Q: What surface of the target, acetate CoA-transferase, does this binder cover?

A: A patch made mostly of loops, rich in aromatic side chains with polar groups among them. The structures and outcomes discussed here are all computed, and none is measured.

Q: Here is the target: MNKVVDIKTAIDKIRSGDSIMLGGFTNFGCPLHLLYELAKRPQVNNLTLISEDLGYGGLPYLQGPGRLFENEQVSKSITSFIGANPDANRLIFEKKLNVELVPQGTLTERIRAGGAGIGGFYTPTGVGTVAEEGKETKMINGKKHILELPLRANVALVKAYKADRQGNAIFKYTAANFNTVMATAADLVILEVEKLVEVGEIEPDQVQLPGIFIDNIVLAEEAIF

And the starting binder: PTREEELEALNALFAKEAIKKGSLTEEEAQEKVDEVQELLDNGDYDEAEDLLARYFQKAVFGN

Backbone model:
């Protein structure tokens, strides 16, 4: 099956009510071409966004996921950082957006558990805070733990630097990002890349994201911001 | 905006957010901003973006 598709074919698969994992943080490692194509479709709404942050929407141009909040396409976010996104803050105040704040490490591990088929894990992180409310707890080795449940999504939008036609990919940036773990945890994984090469041109030991996780590849050579 | 203009805006945002969070003093943030700006002035945009992303992740989103 040919995984390389045009951007419209890939984004046409997203429906209102879907849950979306978005890789990267702010604009770094973020699949901006995919994100902005989705943003062109305000009728695709009531989305759940799973991301590190909500972007820094504002003036005179939006920062990554902030465009989806400006368009009011997102009704629920599961994130580790709200930041100073004025559209998101307004939507929370108007009760049009529900936000679940999850510590960054816990968010990463919930996604990893979703990708690995793990039914949950106990962690002492968040005990004694609002993160504990409504969650199952257990004493383990004399210390209280919270049961955290896995996260999966309908769609993951992820970015890499280079991929072959099978979706084997490598990244350019060294900063921590969600692109790799999110690609394991969704039913449909759409990968945006800056460069596309033939199978065999990426050395096997340099592959950072195996192609088996990738369903669609969109080549986007033009830098956007 | 050009790539340089966007990265300069993100560099300023990084400093503002890191200081607001209390992870960096004003002096510490300025030193990191200056490092990134030097790369931008030299036209080393890939390197500037990578360095800024690492600083942003650690000082704003990380521990």
């Amino acid at each position: 099956m040919n995984k390389v598709v045009d951007i419209k074919t890939a984004i046409d698969k997203i429906r209102s009510g879907d849950s979306i994992m978005l890789g990267g943080f702010t604009n770094f490692g973020c699949p901006l071409h995919l994100l902005y194509e989705l943003a062109k479709r305000p009728q695709v709404n009531n989305l759940t966004l799973i991301s590190e942050d909500l972007g820094y929407g504002g003036l005179p141009y939006l920062q990554g996921p902030g465009r989806l909040f400006e368009n009011e396409q997102v009704s629920k976010s599961i994130t580790s950082f709200i930041g100073a996104n004025p559209d998101a803050n307004r939507l929370i105040f108007e009760k049009k957006l529900n936000v679940e704040l999850v510590p960054q490490g816990t968010l990463t591990e919930r996604i990893r558990a979703g990708g690995a088929g793990i039914g949950g894990f106990y962690t002492p992180t968040g005990v004694g805070t609002v993160a504990e409310e409504g969650k199952e707890t257990k004493m383990i080795n004399g210390k209280k733990h919270i049961l955290e449940l896995p996260l999966r999504a309908n769609v993951a939008l992820v970015k890499a630097y280079k991929a072959d036609r099978q979706g084997n990919a490598i990244f350019k940036y060294t900063a921590a990002n969600f692109n790799t773990v999110m690609a394991t945890a969704a039913d449909l994984v759409i990968l945006e890349v800056e460069k596309l090469v033939e199978v065999g041109e990426i050395e096997p030991d340099q592959v950072q994201l195996p192609g088996i996780f990738i369903d669609n590849i969109v080549l986007a050579e033009e830098a956007i911001f | 905006p050009t790539r340089e203009e966007e990265l300069e805006a993100l560099n300023a945002l990084f400093a503002k957010e890191a200081i607001k969070k209390g992870s960096l003093t004003e002096e510490e943030a300025q030193e990191k901003v200056d490092e990134v700006q030097e790369l931008l002035d030299n036209g080393d945009y890939d390197e500037a973006e990578d360095l800024l992303a690492r600083y942003f992740q650690k000082a704003v989103f990380g521990n």

How do they meet?

A: The binder's first helix lies against target Y56, F28 and F225. Its third helix also covers F28, running from target K172, Y173 and T174 to F25 and F81.

Q: Is L13Q+F56L predicted to make this binder stickier?

A: No, less sticky. Binder L13 and F56 both rest on target Y56, and F56 also meets F28. The mutant has no reliable pose, but making one side chain polar and shrinking the other plausibly weakens this hydrophobic cover.

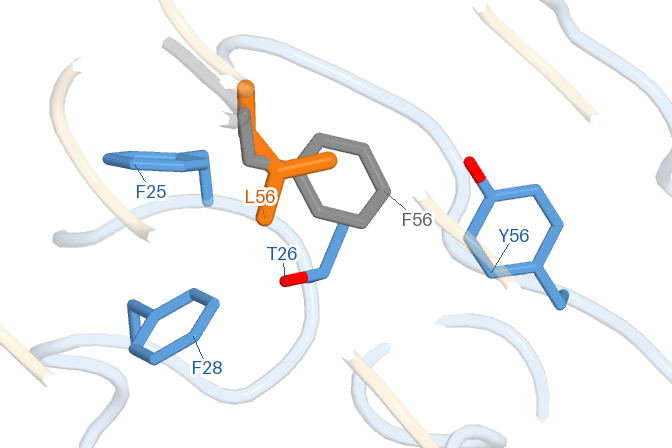
Binder F56L near target F25, T26, F28 and Y56, with the old side chain gray, the new one orange and target residues blue. Each close-up shows one of several predicted models, with close polar atoms joined by dashes; the description keeps to bonds found in a majority of the models.

Q: Relative to the running best, would R3Y+A53T be expected to raise or lower binding?

A: Lower it, most likely. Binder R3 only grazes target Y173, while A53 sits against target F28. Branched threonine may crowd that ring, though with no dependable pose for the mutant this is a guess.

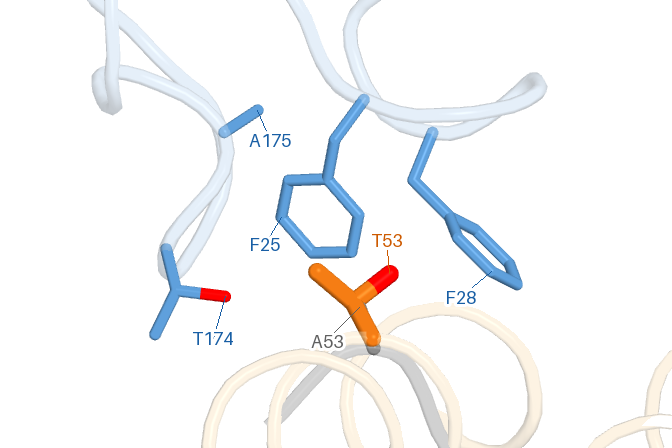
Binder A53T near target F25, F28 and T174.

Q: Following D46Q+D50Q, how does predicted binding compare with the running best?

A: It is worse. Binder Q46 still touches target K172 but lacks the charge for aspartate's salt bridge. Q50 loses the hydrogen bond to target T174, and binder E17 and F56 leave target Y56. This edge may favor acidic partners.

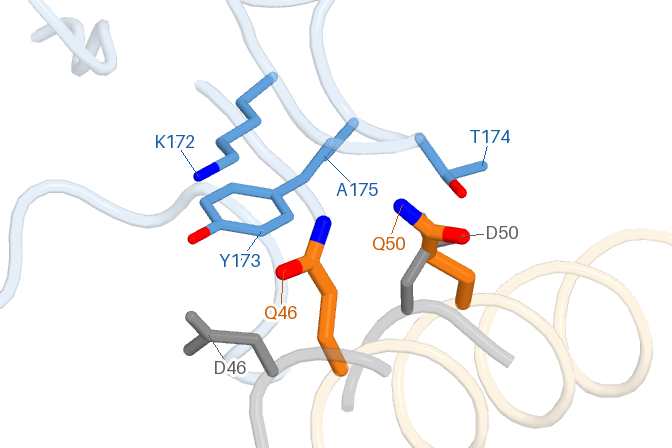
Binder D46Q+D50Q near target K172, Y173 and T174.

Q: E6D+L13F: keep or toss, binding-wise?

A: Either; predicted binding is about the same. Binder D6 keeps target F225 and adds Y61, while F13 keeps target Y56 and adds L59. Other contacts form with F225, but those of binder E49 with target Y173 and binder V60 with target F81 go, perhaps cancelling the gains. The starting design stays.

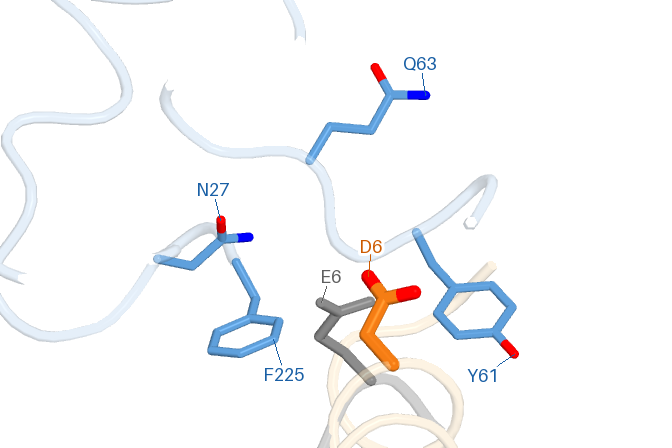
Binder E6D near target Y61 and F225.

Q: Would ordering D46Q+D50V give me a better binder?

A: No, a worse one is predicted, without a convincing pose. Glutamine cannot keep the salt bridge to target K172, and valine's side chain cannot hydrogen-bond to target T174. Again, removing both acids seems costly.

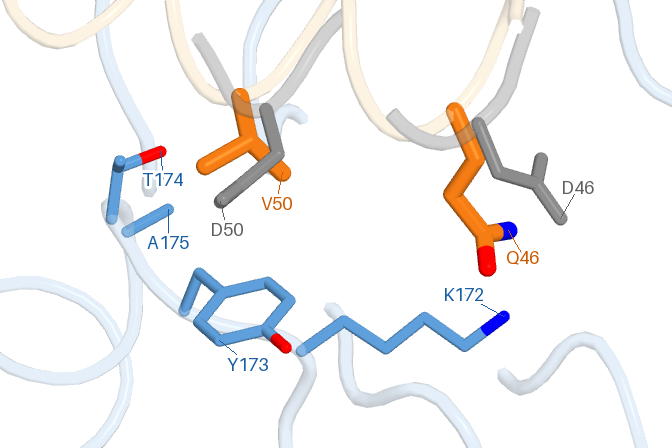
Binder D46Q+D50V near target K172, Y173 and T174.

Q: Which way does L52F+Q57K shift predicted affinity?

A: Sharply downward. Binder L52 lies against target F28, and Q57 against target F25. No trustworthy pose emerges, so crowding by the phenylalanine and burial of the lysine's charge are only possible causes.

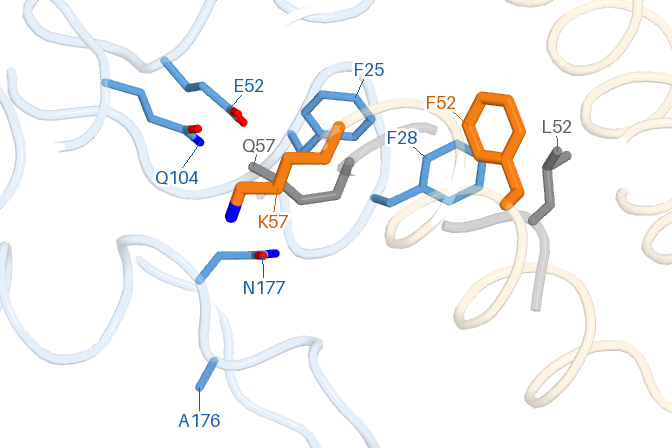
Binder L52F+Q57K near target F25, F28 and E52.

Q: Does D50E+F61M make the binder stickier?

A: Yes, it is predicted to, and it becomes the running best. Binder E50 keeps the charge and hydrogen bond of D50 but reaches farther, also bonding to the backbone of target T174 and leaning on Y173. Flexible M61 retains target F25, D53 and F81 while releasing E52. Binder L7, L10 and E49 gain target F225, although E49 leaves Y173 and V60 leaves F81. The added hydrogen bonding is an appealing explanation, but neither mutation is tested alone.

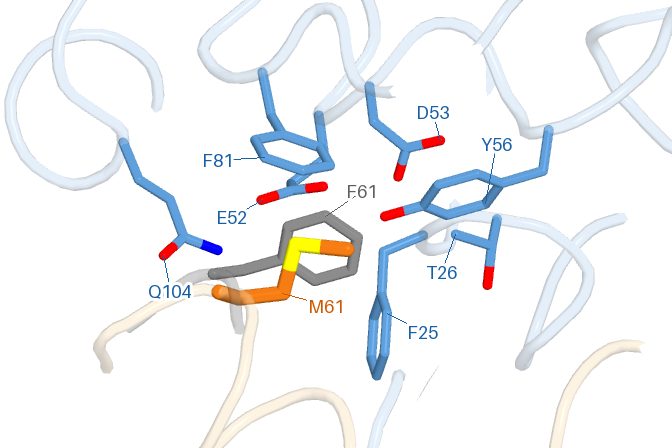
Binder F61M near target F25, E52, D53 and F81.

Q: Would E6Y+N63Q be expected to raise or lower binding?

A: Neither, most likely, so it is not carried forward. Binder Y6 keeps target F225, touches L62 and hydrogen-bonds to N27. Q63 preserves asparagine's hydrogen bond to target Q104. Binder L7, L10 and E49 lose F225, however, which may offset the new contacts.

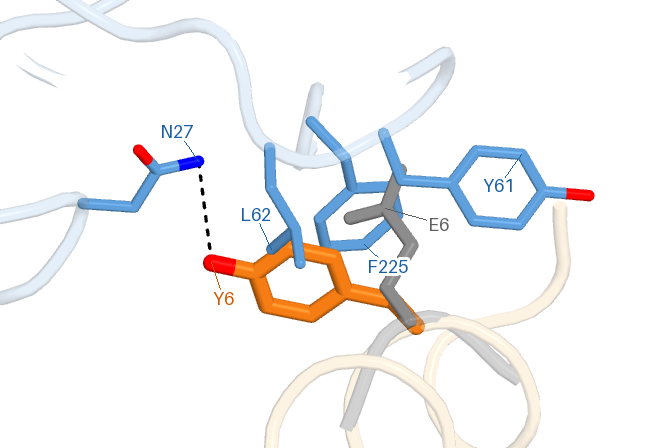
Binder E6Y near target N27, L62 and F225, with the old binder laid onto the new pose.

Q: After P1V+E49N, how does binding compare with the running best?

A: It is modelled as worse. Binder V1 adds target F225 to proline's contact with Y61. The shorter N49 keeps target F28 but trades F225 for Y173. Binder L7 and L10 also lose F225, and E50 loses Y173, suggesting a less snug seating overall.

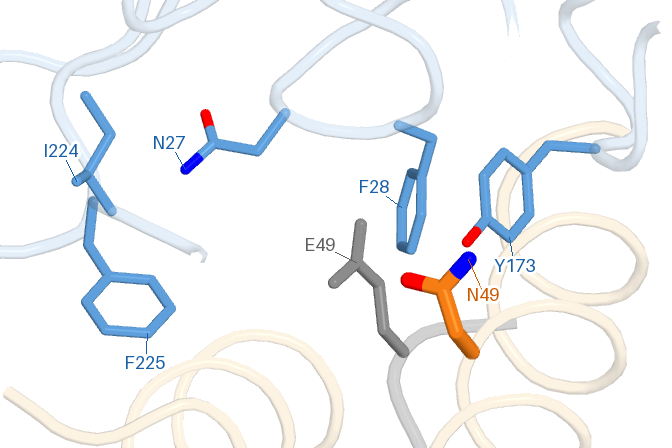
Binder E49N near target F28, Y173 and F225.

Q: E6N+Q57M: keep or toss?

A: Keep; predicted binding improves, making this the running best. Binder N6 still rests on target F225 and now hydrogen-bonds to its backbone, since an amide can donate where a carboxylate cannot. M57 meets target F25 as glutamine does, but with a nonpolar side chain that should suit the ring. Either or both could be responsible.

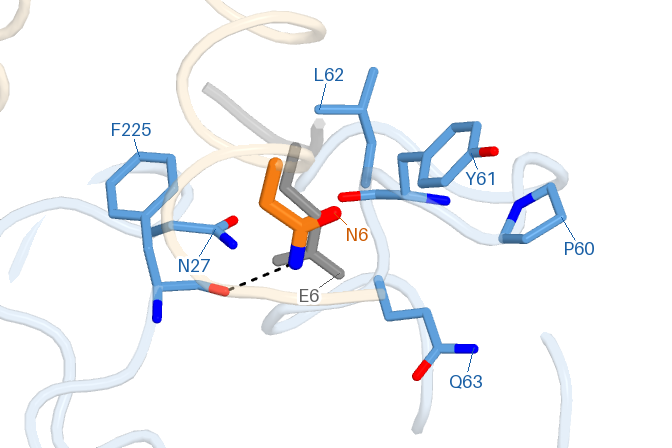
Binder E6N near target N27, Y61 and F225.

Q: Would ordering L13M+V60W get me a better binder?

A: No, the prediction is a worse one. Binder M13 extends beyond target Y56 to L59 and L62. W60 reaches target F81, whereas valine merely brushes Y56. Binder M61 loses F81, so tryptophan may simply displace a useful neighbor.

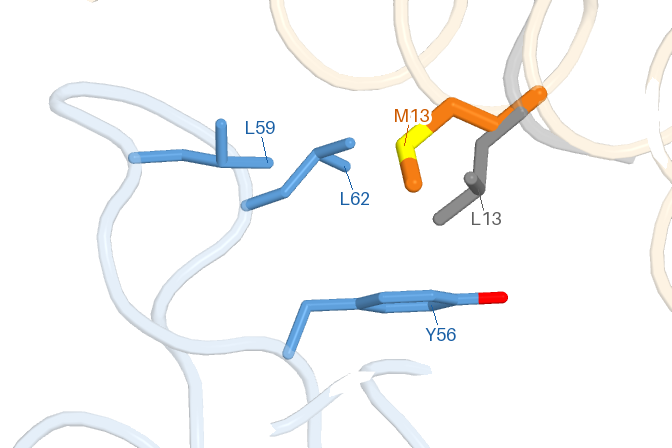
Binder L13M near target Y56, L59 and L62.

Q: Predict the direction in which E50R+A53D shifts affinity.

A: Downward, likely by a lot. Binder R50 touches target Y173 but loses glutamate's hydrogen bonds to T174. D53 puts a charge against target F25 and F28, where alanine offers F28 a methyl group, and stripping water from that charge is probably expensive. Binder N6 also loses its bond to target F225.

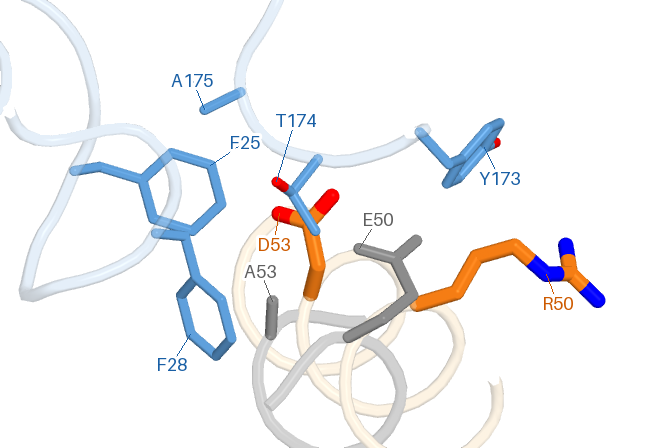
Binder E50R+A53D near target F25, F28, Y173 and T174.

Q: Does R3E+M61F make the binder stickier?

A: No, it is computed to be less sticky. In the running best, binder R3 stretches along target A223, I224 and F225; the shorter, acidic E3 keeps only F225. Binder N6 loses its hydrogen bond there, and L7 and L10 lose contact. F61 regains target E52. The loosening around F225 could explain the drop, so this does not prove methionine superior at binder position 61.

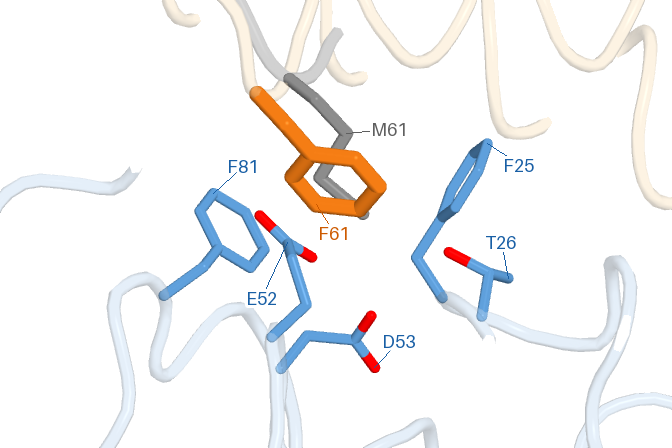
Binder M61F near target F25, E52, D53 and F81.

Q: Should L10M+Y45L raise or lower binding?

A: Raise it, most likely, and it becomes the running best. Binder M10 keeps target F28 and F225 and exchanges T26 for N27 and L62. Its long, unbranched chain may fit better among them. Binder N63 also gains a hydrogen bond to target Q104. Neither tyrosine nor leucine at binder position 45 steadily touches the target, though an indirect contribution is possible.

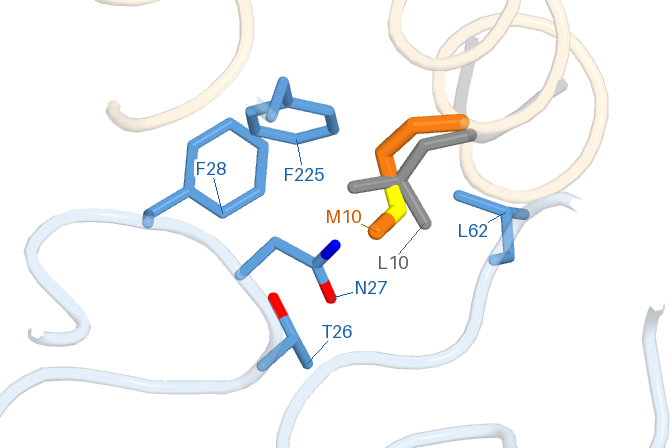
Binder L10M near target N27, F28, L62 and F225.

Q: Following N6M+L13W, how does binding compare with the running best?

A: It is predicted to be far worse. Binder M6 keeps target Y61 and F225 but loses the backbone hydrogen bond. W13 adds target L59 and L62 to Y56, yet binder R3 leaves target A223 and I224, and L7 leaves F225. The lost bond or tryptophan's bulk may unseat the first helix.

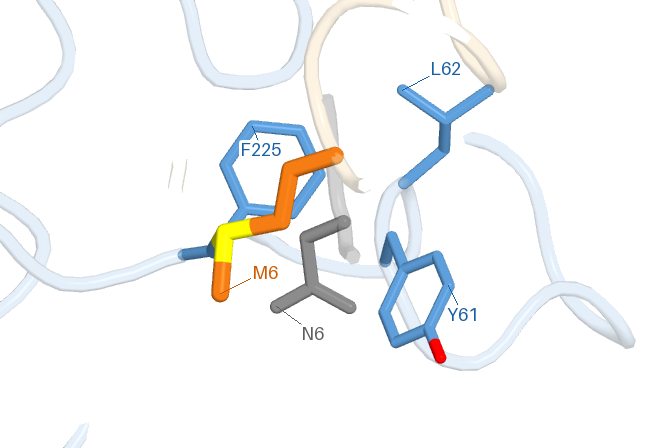
Binder N6M near target Y61, L62 and F225.

Q: D46M+L52G: keep or toss?

A: Toss; predicted binding worsens greatly, and no pose is reliable. Binder D46 by now only skims target Y173, so its contacts explain little. Glycine removes the side chain that L52 lays against target F28 and may also destabilize the helix.

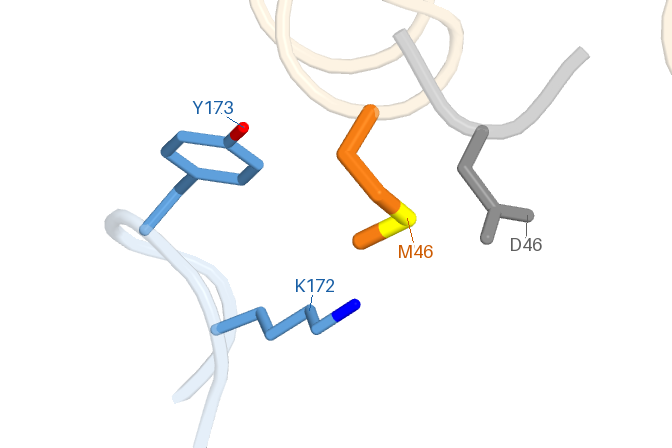
Binder D46M near target K172 and Y173.

Q: Which design is best overall?

A: The one carrying E6N+L10M+Y45L+D50E+Q57M+F61M, predicted to bind far better than the start, with a confidently modelled interface.

Its sequence is: PTREENLEAMNALFAKEAIKKGSLTEEEAQEKVDEVQELLDNGDLDEAEELLARYFMKAVMGN

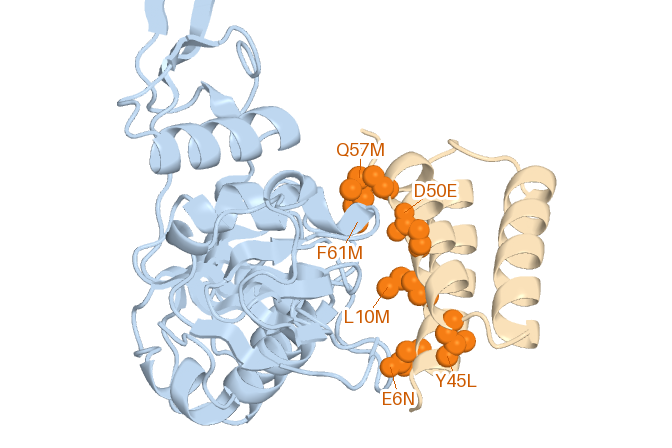
The whole final complex, with the target pale blue, the binder pale orange and side chains that differ from the start as orange spheres.

Q: What does this target want from a binder?

A: The predictions favor nonpolar cover for its aromatic rings: binder M10, L52, a small A53 and F56 around target F28, L13 on target Y56, and flexible M57 and M61 at target F25, with M61 also reaching F81. At the edges, they favor glutamate at binder position 50 to hydrogen-bond with target T174, asparagine at 6 for the backbone of target F225, and long side chains such as R3 and E49 alongside F225.

They discourage removing the acid at binder position 50, adding charge at 53 or 57, replacing L52, and placing tryptophan at 13 or 60. Because the mutations come in pairs, these preferences are inferences, and extra contacts at one position often bring no predicted gain when others are lost nearby.